Designing a minibinder against a YfbU family protein

This site on a YfbU family protein from Gammaproteobacteria poses a problem of mixed charge. Acidic and basic side chains are interspersed across its helices and loops, with a few aromatic rings among them. A binder has to pay for stripping water from those polar groups by putting suitable partners in their reach.

Target sequence: MNAFLISKDYQMTSVEFNIGVEMKLDKKERLALVNQFLILEKLYPEEANYYAEHRQAISEGYELHYDWIYRELWEGLSKEECRRVLNILDMYRTIHFSAKKCANTTVNDHYWLKFQGFDGNEESSYMAYCRYFIVDLERYDELRYNQEIPDLNSHMPTLSKYDAMLSVWEGFGKPHTLGADEILAILEAR

Starting binder sequence: MSELTEFVARKLGRRPASEERLDRILNGEYDDEEDLYGADDDEYFNPDAIDYYMKEYAEKKAAQ

Modelled complex:
Amino acid sequence: MNAFLISKDYQMTSVEFNIGVEMKLDKKERLALVNQFLILEKLYPEEANYYAEHRQAISEGYELHYDWIYRELWEGLSKEECRRVLNILDMYRTIHFSAKKCANTTVNDHYWLKFQGFDGNEESSYMAYCRYFIVDLERYDELRYNQEIPDLNSHMPTLSKYDAMLSVWEGFGKPHTLGADEILAILEAR
Amino acid sequence: MSELTEFVARKLGRRPASEERLDRILNGEYDDEEDLYGADDDEYFNPDAIDYYMKEYAEKKAAQ
Repeated sequence: MNAFLISKDYQMTSVEFNIGVEMKLDKKERLALVNQFLILEKLYPEEANYYAEHRQAISEGYELHYDWIYRELWEGLSKEECRRVLNILDMYRTIHFSAKKCANTTVNDHYWLKFQGFDGNEESSYMAYCRYFIVDLERYDELRYNQEIPDLNSHMPTLSKYDAMLSVWEGFGKPHTLGADEILAILEAR
Repeated sequence: MSELTEFVARKLGRRPASEERLDRILNGEYDDEEDLYGADDDEYFNPDAIDYYMKEYAEKKAAQ
């Protein structure tokens, strides 16, 4: 095993994860990372060179390259952005069950009736969170429209359209049942 | 918490806290439609969705 495991004095500092903030690693944290990379190199020999590059930067103290170990950690969506997605899904759930009740052909043929997801290019983090919630967590199954694994890629930006629709639904008081005229008002929102 | 409640909550719940509220709803511990919406903006229960997933659960149990 690596004899480089350190008995030197450490300056004990708190660790902040490098998610949008510059961070330092103290020697205790560096030792932990070095040991984890050594384990990963043994468990996954086909990726060992990748792990060894990170281990060597940490063990040698090349601080400029510490952020390489964080490159696979995304900032993700904020709490507010996640709530925005879930509010959109709740709106579409309400539309879905309301449209089934009213049997209106103008509603049922509307381009925006079905939830189309988010643009995989310009809204990729929104699409990814939506897939996490619908596909991985198995929530909002009715919005799969009987597809086992929905694409959830709208192939065009949709977020501003959904925000306009939400404003109309919120203006109605977010009712859980909508008549045909209310559905059309939401779907036509700009 | 019952098997029904867990099934429905998995289909509806935005977070774990909603399971307790849903359990009360399914046990008839509400007086009117206002109880279905809850006081917390992070919990939005659609009664049609609840009925839909209750029916799905009943159908699965009847099949096996």

Every statement about binding here traces back to a computed assessment of a modelled interface, so neither structures nor outcomes were measured.

The binder had 64 residues, and every residue numbered 83 or higher below belongs to the target. Initially, the binder's first helix met the target loop from E138 to D141, its loops reached R83, D90 and H176, and its third helix lay against R93, F97 and E142. Each swap was made on the best design so far, the incumbent, and judged against it.

Design 1. R15E reversed the charge of a binder loop arginine that had no lasting contact with the target. Predicted affinity stayed about the same, and the starting design remained the incumbent. The glutamate found no partner either, which probably explains the tolerance, although binder Y44 picked up a hydrogen bond to target T94.

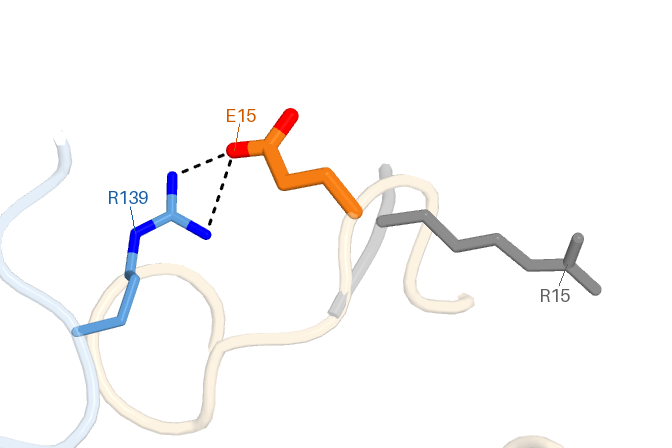
R15E is shown with target R139, with the old side chain in gray, the new one in orange and target residues in blue. Dashes in these pictures mark polar contacts in a single prediction; a bond that most other predictions lack is treated as absent in the text.

Design 2. Y52A removed the ring from a tyrosine in the binder's third helix that rested against target F97. The swap was predicted to weaken binding greatly. The variant could not be placed reliably on the target, so its contacts are unknown. A methyl group presumably could not cover the phenylalanine as an aromatic ring had.

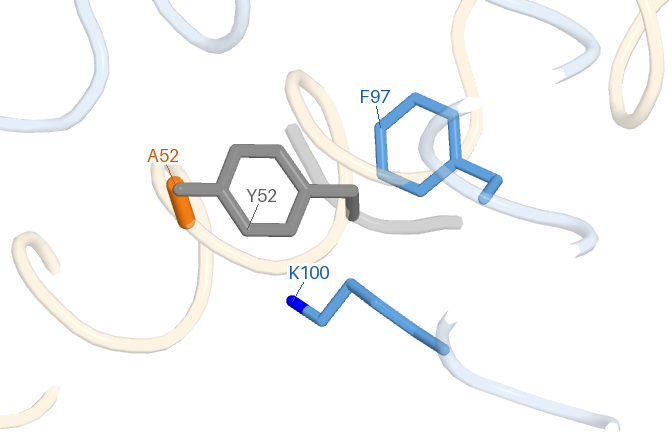
Y52A is overlaid on the earlier design's pose beside target F97 and K100.

Design 3. D32S put a small, neutral serine in place of a binder loop aspartate with no stable target contact. This came out ahead in the prediction and became the incumbent. Serine made no stable contact either, while elsewhere binder R14 settled against target F133 and binder E56 approached target D141. An effect on loop shape or overall charge is possible, but the contacts do not clearly explain the gain.

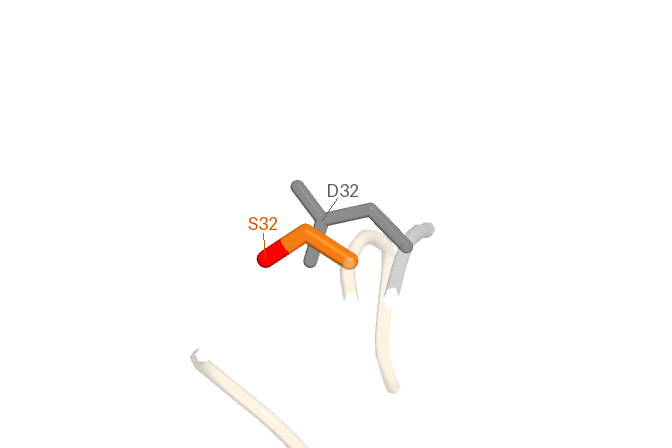
D32S is shown with the old binder overlaid on the new pose and no target residue close enough to draw.

Design 4. Y44R replaced a binder loop tyrosine that lay against target D90, W169, K174 and H176 and hydrogen bonded to the backbone of K174 and P175. Predicted affinity increased sharply, making D32S+Y44R the incumbent. Arginine kept the K174 backbone bond and the packing with K174 and H176, despite bringing its positive charge near that lysine. Elsewhere, binder K11 gained a hydrogen bond to the backbone of target E138, and the contact between R14 and F133 disappeared. Arginine's flat, hydrogen-donating tip may suit this target loop, though the local contacts alone do not account for so large a gain.

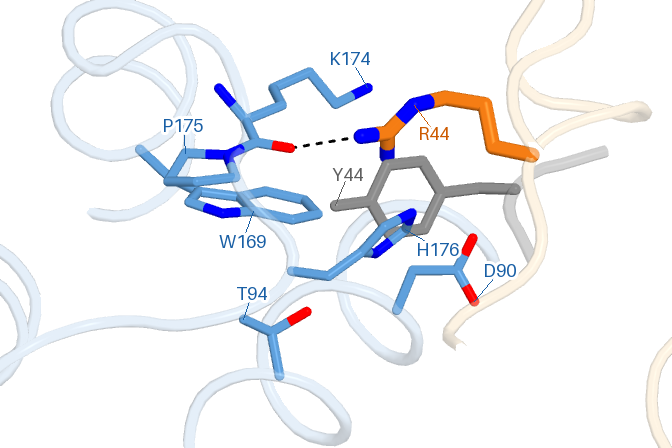
Y44R is shown among target D90, T94, W169, K174, P175 and H176.

Design 5. R14F exchanged a binder loop arginine for phenylalanine. The arginine had formed a salt bridge with target D90, hydrogen bonded to N87 and leaned on L86, while sitting near the like-charged R83. The design fell far behind in the prediction. Phenylalanine kept none of those interactions and only grazed target R139. Relieving the repulsion was apparently worth much less than the polar pairing and packing that arginine supplied.

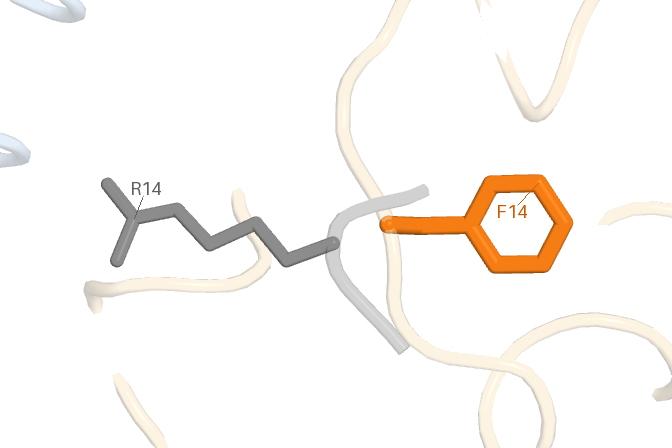
R14F appears with the old binder superimposed on the new pose and no target residue in drawing range.

Design 6. F45W enlarged a binder loop residue whose backbone hydrogen bonded to target H176. Modelled binding was much weaker. Tryptophan only brushed H176, without the bond, and the salt bridge from binder E19 to target R139 was lost too. Since the original contact ran through the backbone, the phenyl ring may have served to shape the loop in a way the indole could not.

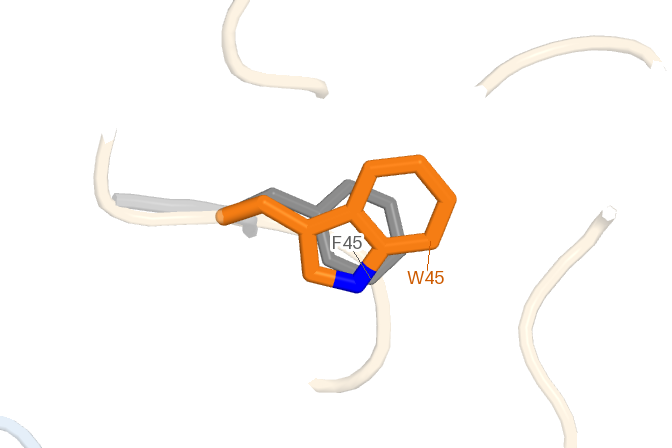
F45W is shown with no target residue near enough to include.

Design 7. E19A trimmed the glutamate in the binder's second helix that paired with target R139. A large decrease in predicted affinity followed. Alanine had no persistent contact, and new hydrogen bonds elsewhere, including one from binder R44 to target H176, did not compensate. The simplest reading is that the arginine at 139 favored an acidic partner.

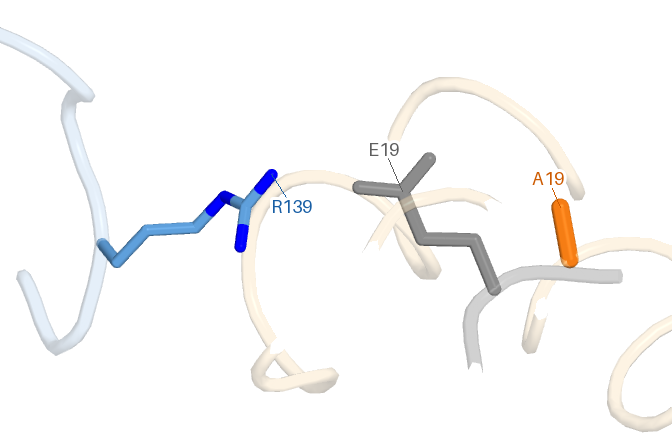
E19A is shown with target R139.

Design 8. K11L placed leucine in the binder's first helix, where lysine had made a salt bridge with target D141 and a hydrogen bond to the backbone of E138. It was predicted to weaken binding severely. No dependable bound arrangement emerged, but leucine's side chain can form neither interaction, so losing the amine was a likely cause.

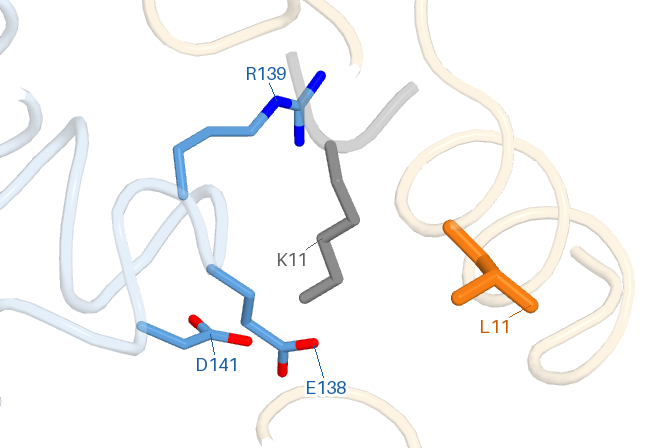
K11L is superimposed on the earlier design's pose near target E138, R139 and D141.

Design 9. R44V shortened the binder arginine that lay along target K174 and H176 and bonded to the K174 backbone. In the prediction it trailed the incumbent by a wide margin. Valine retained only a glancing contact with H176, and binder K11 lost its bond to target E138. A short, branched hydrocarbon probably lacked both the reach and the hydrogen bond donor that this loop position used.

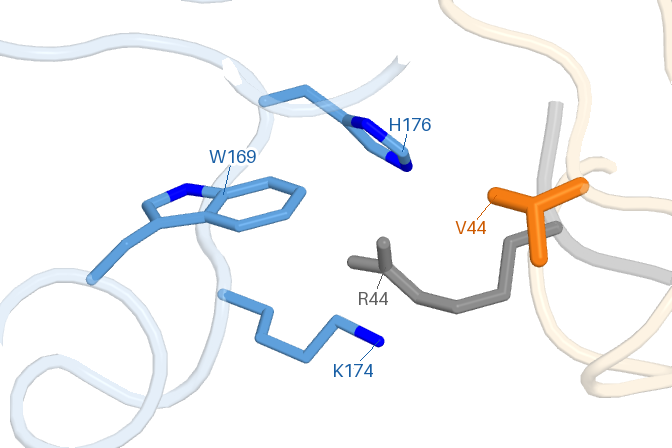
R44V is shown beside target W169, K174 and H176.

Design 10. Y52A was now made on the D32S+Y44R background, where the binder tyrosine nestled against target E142 as well as F97. Predicted affinity dropped steeply, and the binder's placement was uncertain. Seeing this on two backgrounds suggests that the ring was an important support for the third helix at the interface.

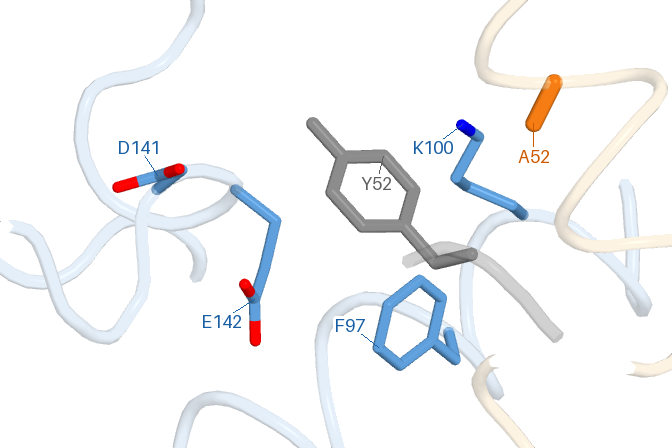
Y52A is laid over the earlier design's pose with target F97, K100, D141 and E142.

Design 11. D42Q substituted a neutral amide for the binder loop aspartate that formed a salt bridge with target R83. This came out far behind in the prediction. Glutamine held no steady contact, and the neighboring binder residue D41 lost its hydrogen bond to target N87. Both charge and length had changed, and either could have undone the pairing.

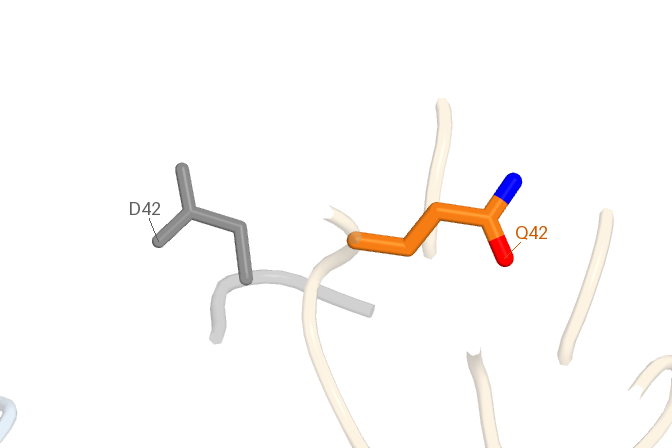
D42Q is shown with the old binder aligned to the new pose and no target residue close enough to appear.

Design 12. E56R reversed the charge of a glutamate in the binder's third helix that sat near the likewise acidic target D141. Computed affinity decreased greatly. Arginine did form a salt bridge with D141, but binder K11 gained one with target E138 and binder E19 lost its own with target R139. The new pair may have disturbed the surrounding charge network, which shows why an apparent repulsion should be read together with its neighbors.

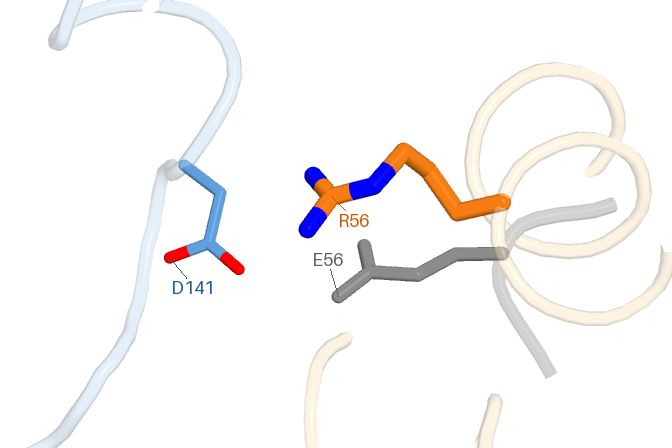
E56R is shown next to target D141.

Design 13. F45E put an acid in place of the binder phenylalanine whose main chain bonded to target H176. The prediction was for much weaker binding. Glutamate made only slight contact with H176, and the backbone bond was gone. A larger aromatic and a flexible acid had now behaved alike, consistent with phenylalanine's particular shape helping to position the loop.

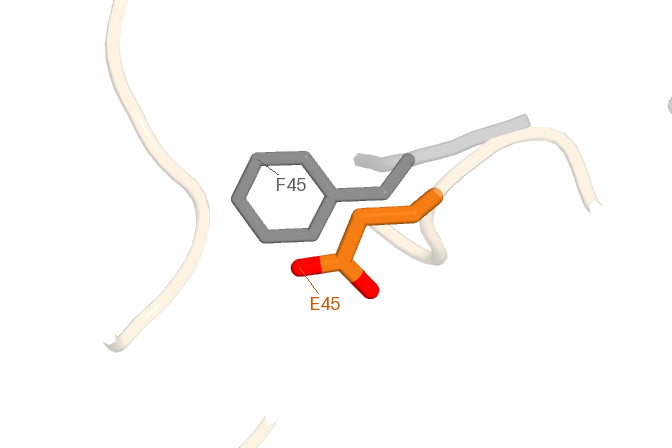
F45E is pictured with no target residue within drawing distance.

Design 14. D42E added one methylene to the binder aspartate paired with target R83, keeping its charge. Predicted affinity fell a long way. Glutamate merely skimmed R83 without a salt bridge, and binder K11 lost its bond to the target E138 backbone. Taken with D42Q, this suggests that negative charge was not sufficient and that aspartate's shorter geometry mattered.

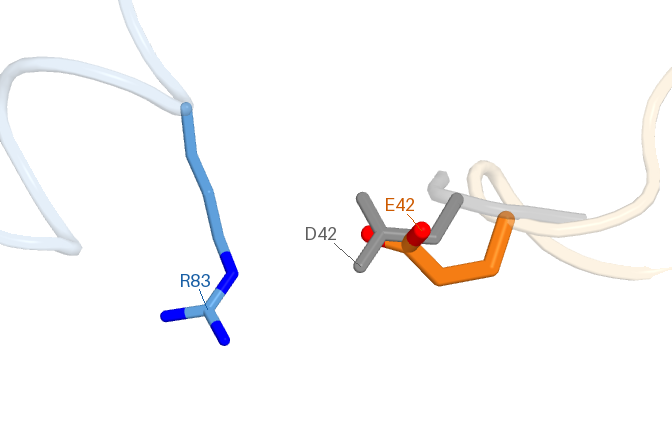
D42E is shown with target R83.

Design 15. Y53D replaced a tyrosine in the binder's third helix that pressed against target D141 and hydrogen bonded to its backbone and to E142. The swap left the design far behind in the prediction, with no trustworthy pose to inspect. Plausibly, it removed the ring's packing and reach while setting a negative charge near two target acids.

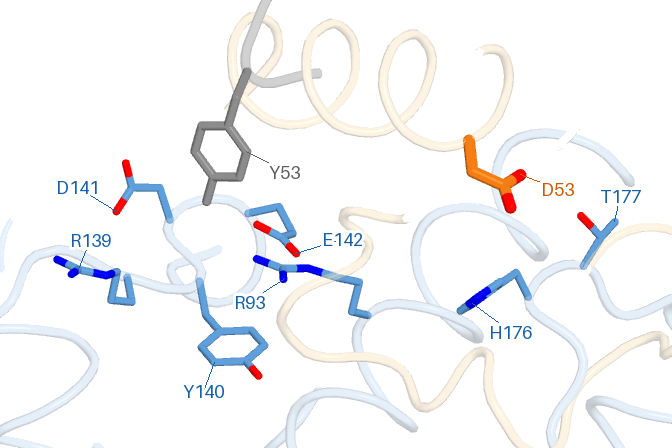
Y53D is overlaid on the earlier design's pose among target residues including R93, Y140, D141 and E142.

Design 16. K11R kept the positive charge of the binder lysine that linked target D141 and the E138 backbone. It was predicted to weaken binding substantially. Arginine made only marginal contacts with target R93, E138, R139 and Y140. Alongside K11L, the result points to a need for lysine's compact amine, which neither a hydrocarbon nor a broad guanidinium group reproduced.

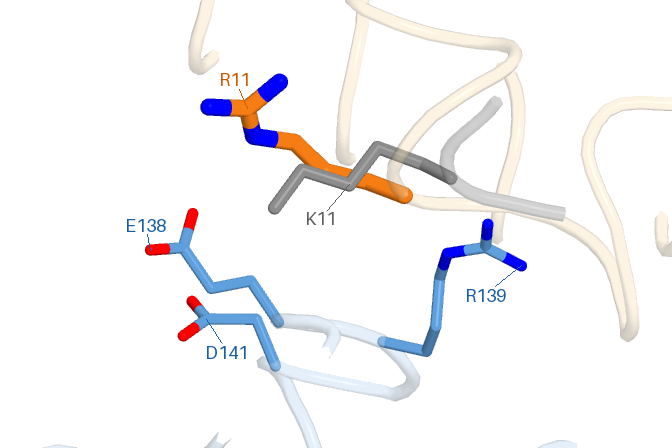
K11R is shown near target E138, R139 and D141.

Design 17. R44K exchanged one basic residue for another where the binder arginine contacted target K174 and H176 and bonded to the K174 backbone. Predicted affinity decreased sharply, and the incumbent stood. Lysine made no lasting contact, and binder D41 lost its bond to target N87. Charge alone therefore seems not to explain arginine's advantage. Its combination of length, a flat tip and several donors may be what tyrosine, valine and lysine each lacked.

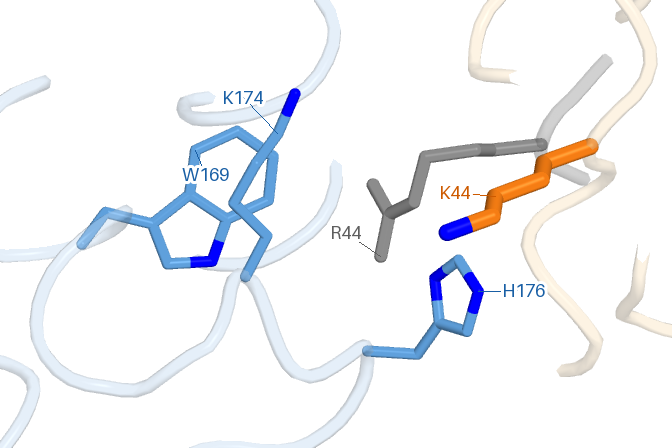
R44K is shown with target W169, K174 and H176.

The best design overall was design 4, carrying D32S+Y44R, with predicted binding far stronger than that of the start and a confidently modelled interface.

Final binder sequence: MSELTEFVARKLGRRPASEERLDRILNGEYDSEEDLYGADDDERFNPDAIDYYMKEYAEKKAAQ

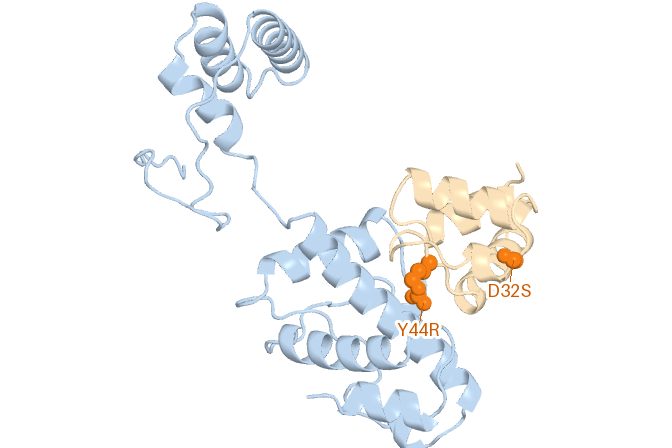
The whole final complex is shown with the target in pale blue, the binder in pale orange and the side chains that differ from the start as orange spheres.

For this target, the predictions favored charged side chains of specific shapes. On the binder, that meant lysine at 11 for target D141 and the E138 backbone, arginine at 14 for D90 and N87, glutamate at 19 for R139, aspartate at 42 for R83, and arginine at 44 for K174 and H176. They also favored three binder aromatics: Y52 against target F97, Y53 against D141 and E142, and F45, whose role was probably to position its backbone for H176. Away from direct contact, serine was preferred to aspartate at binder position 32, while position 15 tolerated a charge reversal in the starting design.

The predictions argued against shrinking those tyrosines, replacing paired charges with hydrocarbons, or reversing binder E56 to gain a salt bridge. They also argued against treating similar residues as interchangeable, since K11R, D42E, R44K and F45W each preserved chemical class and still carried a large predicted cost.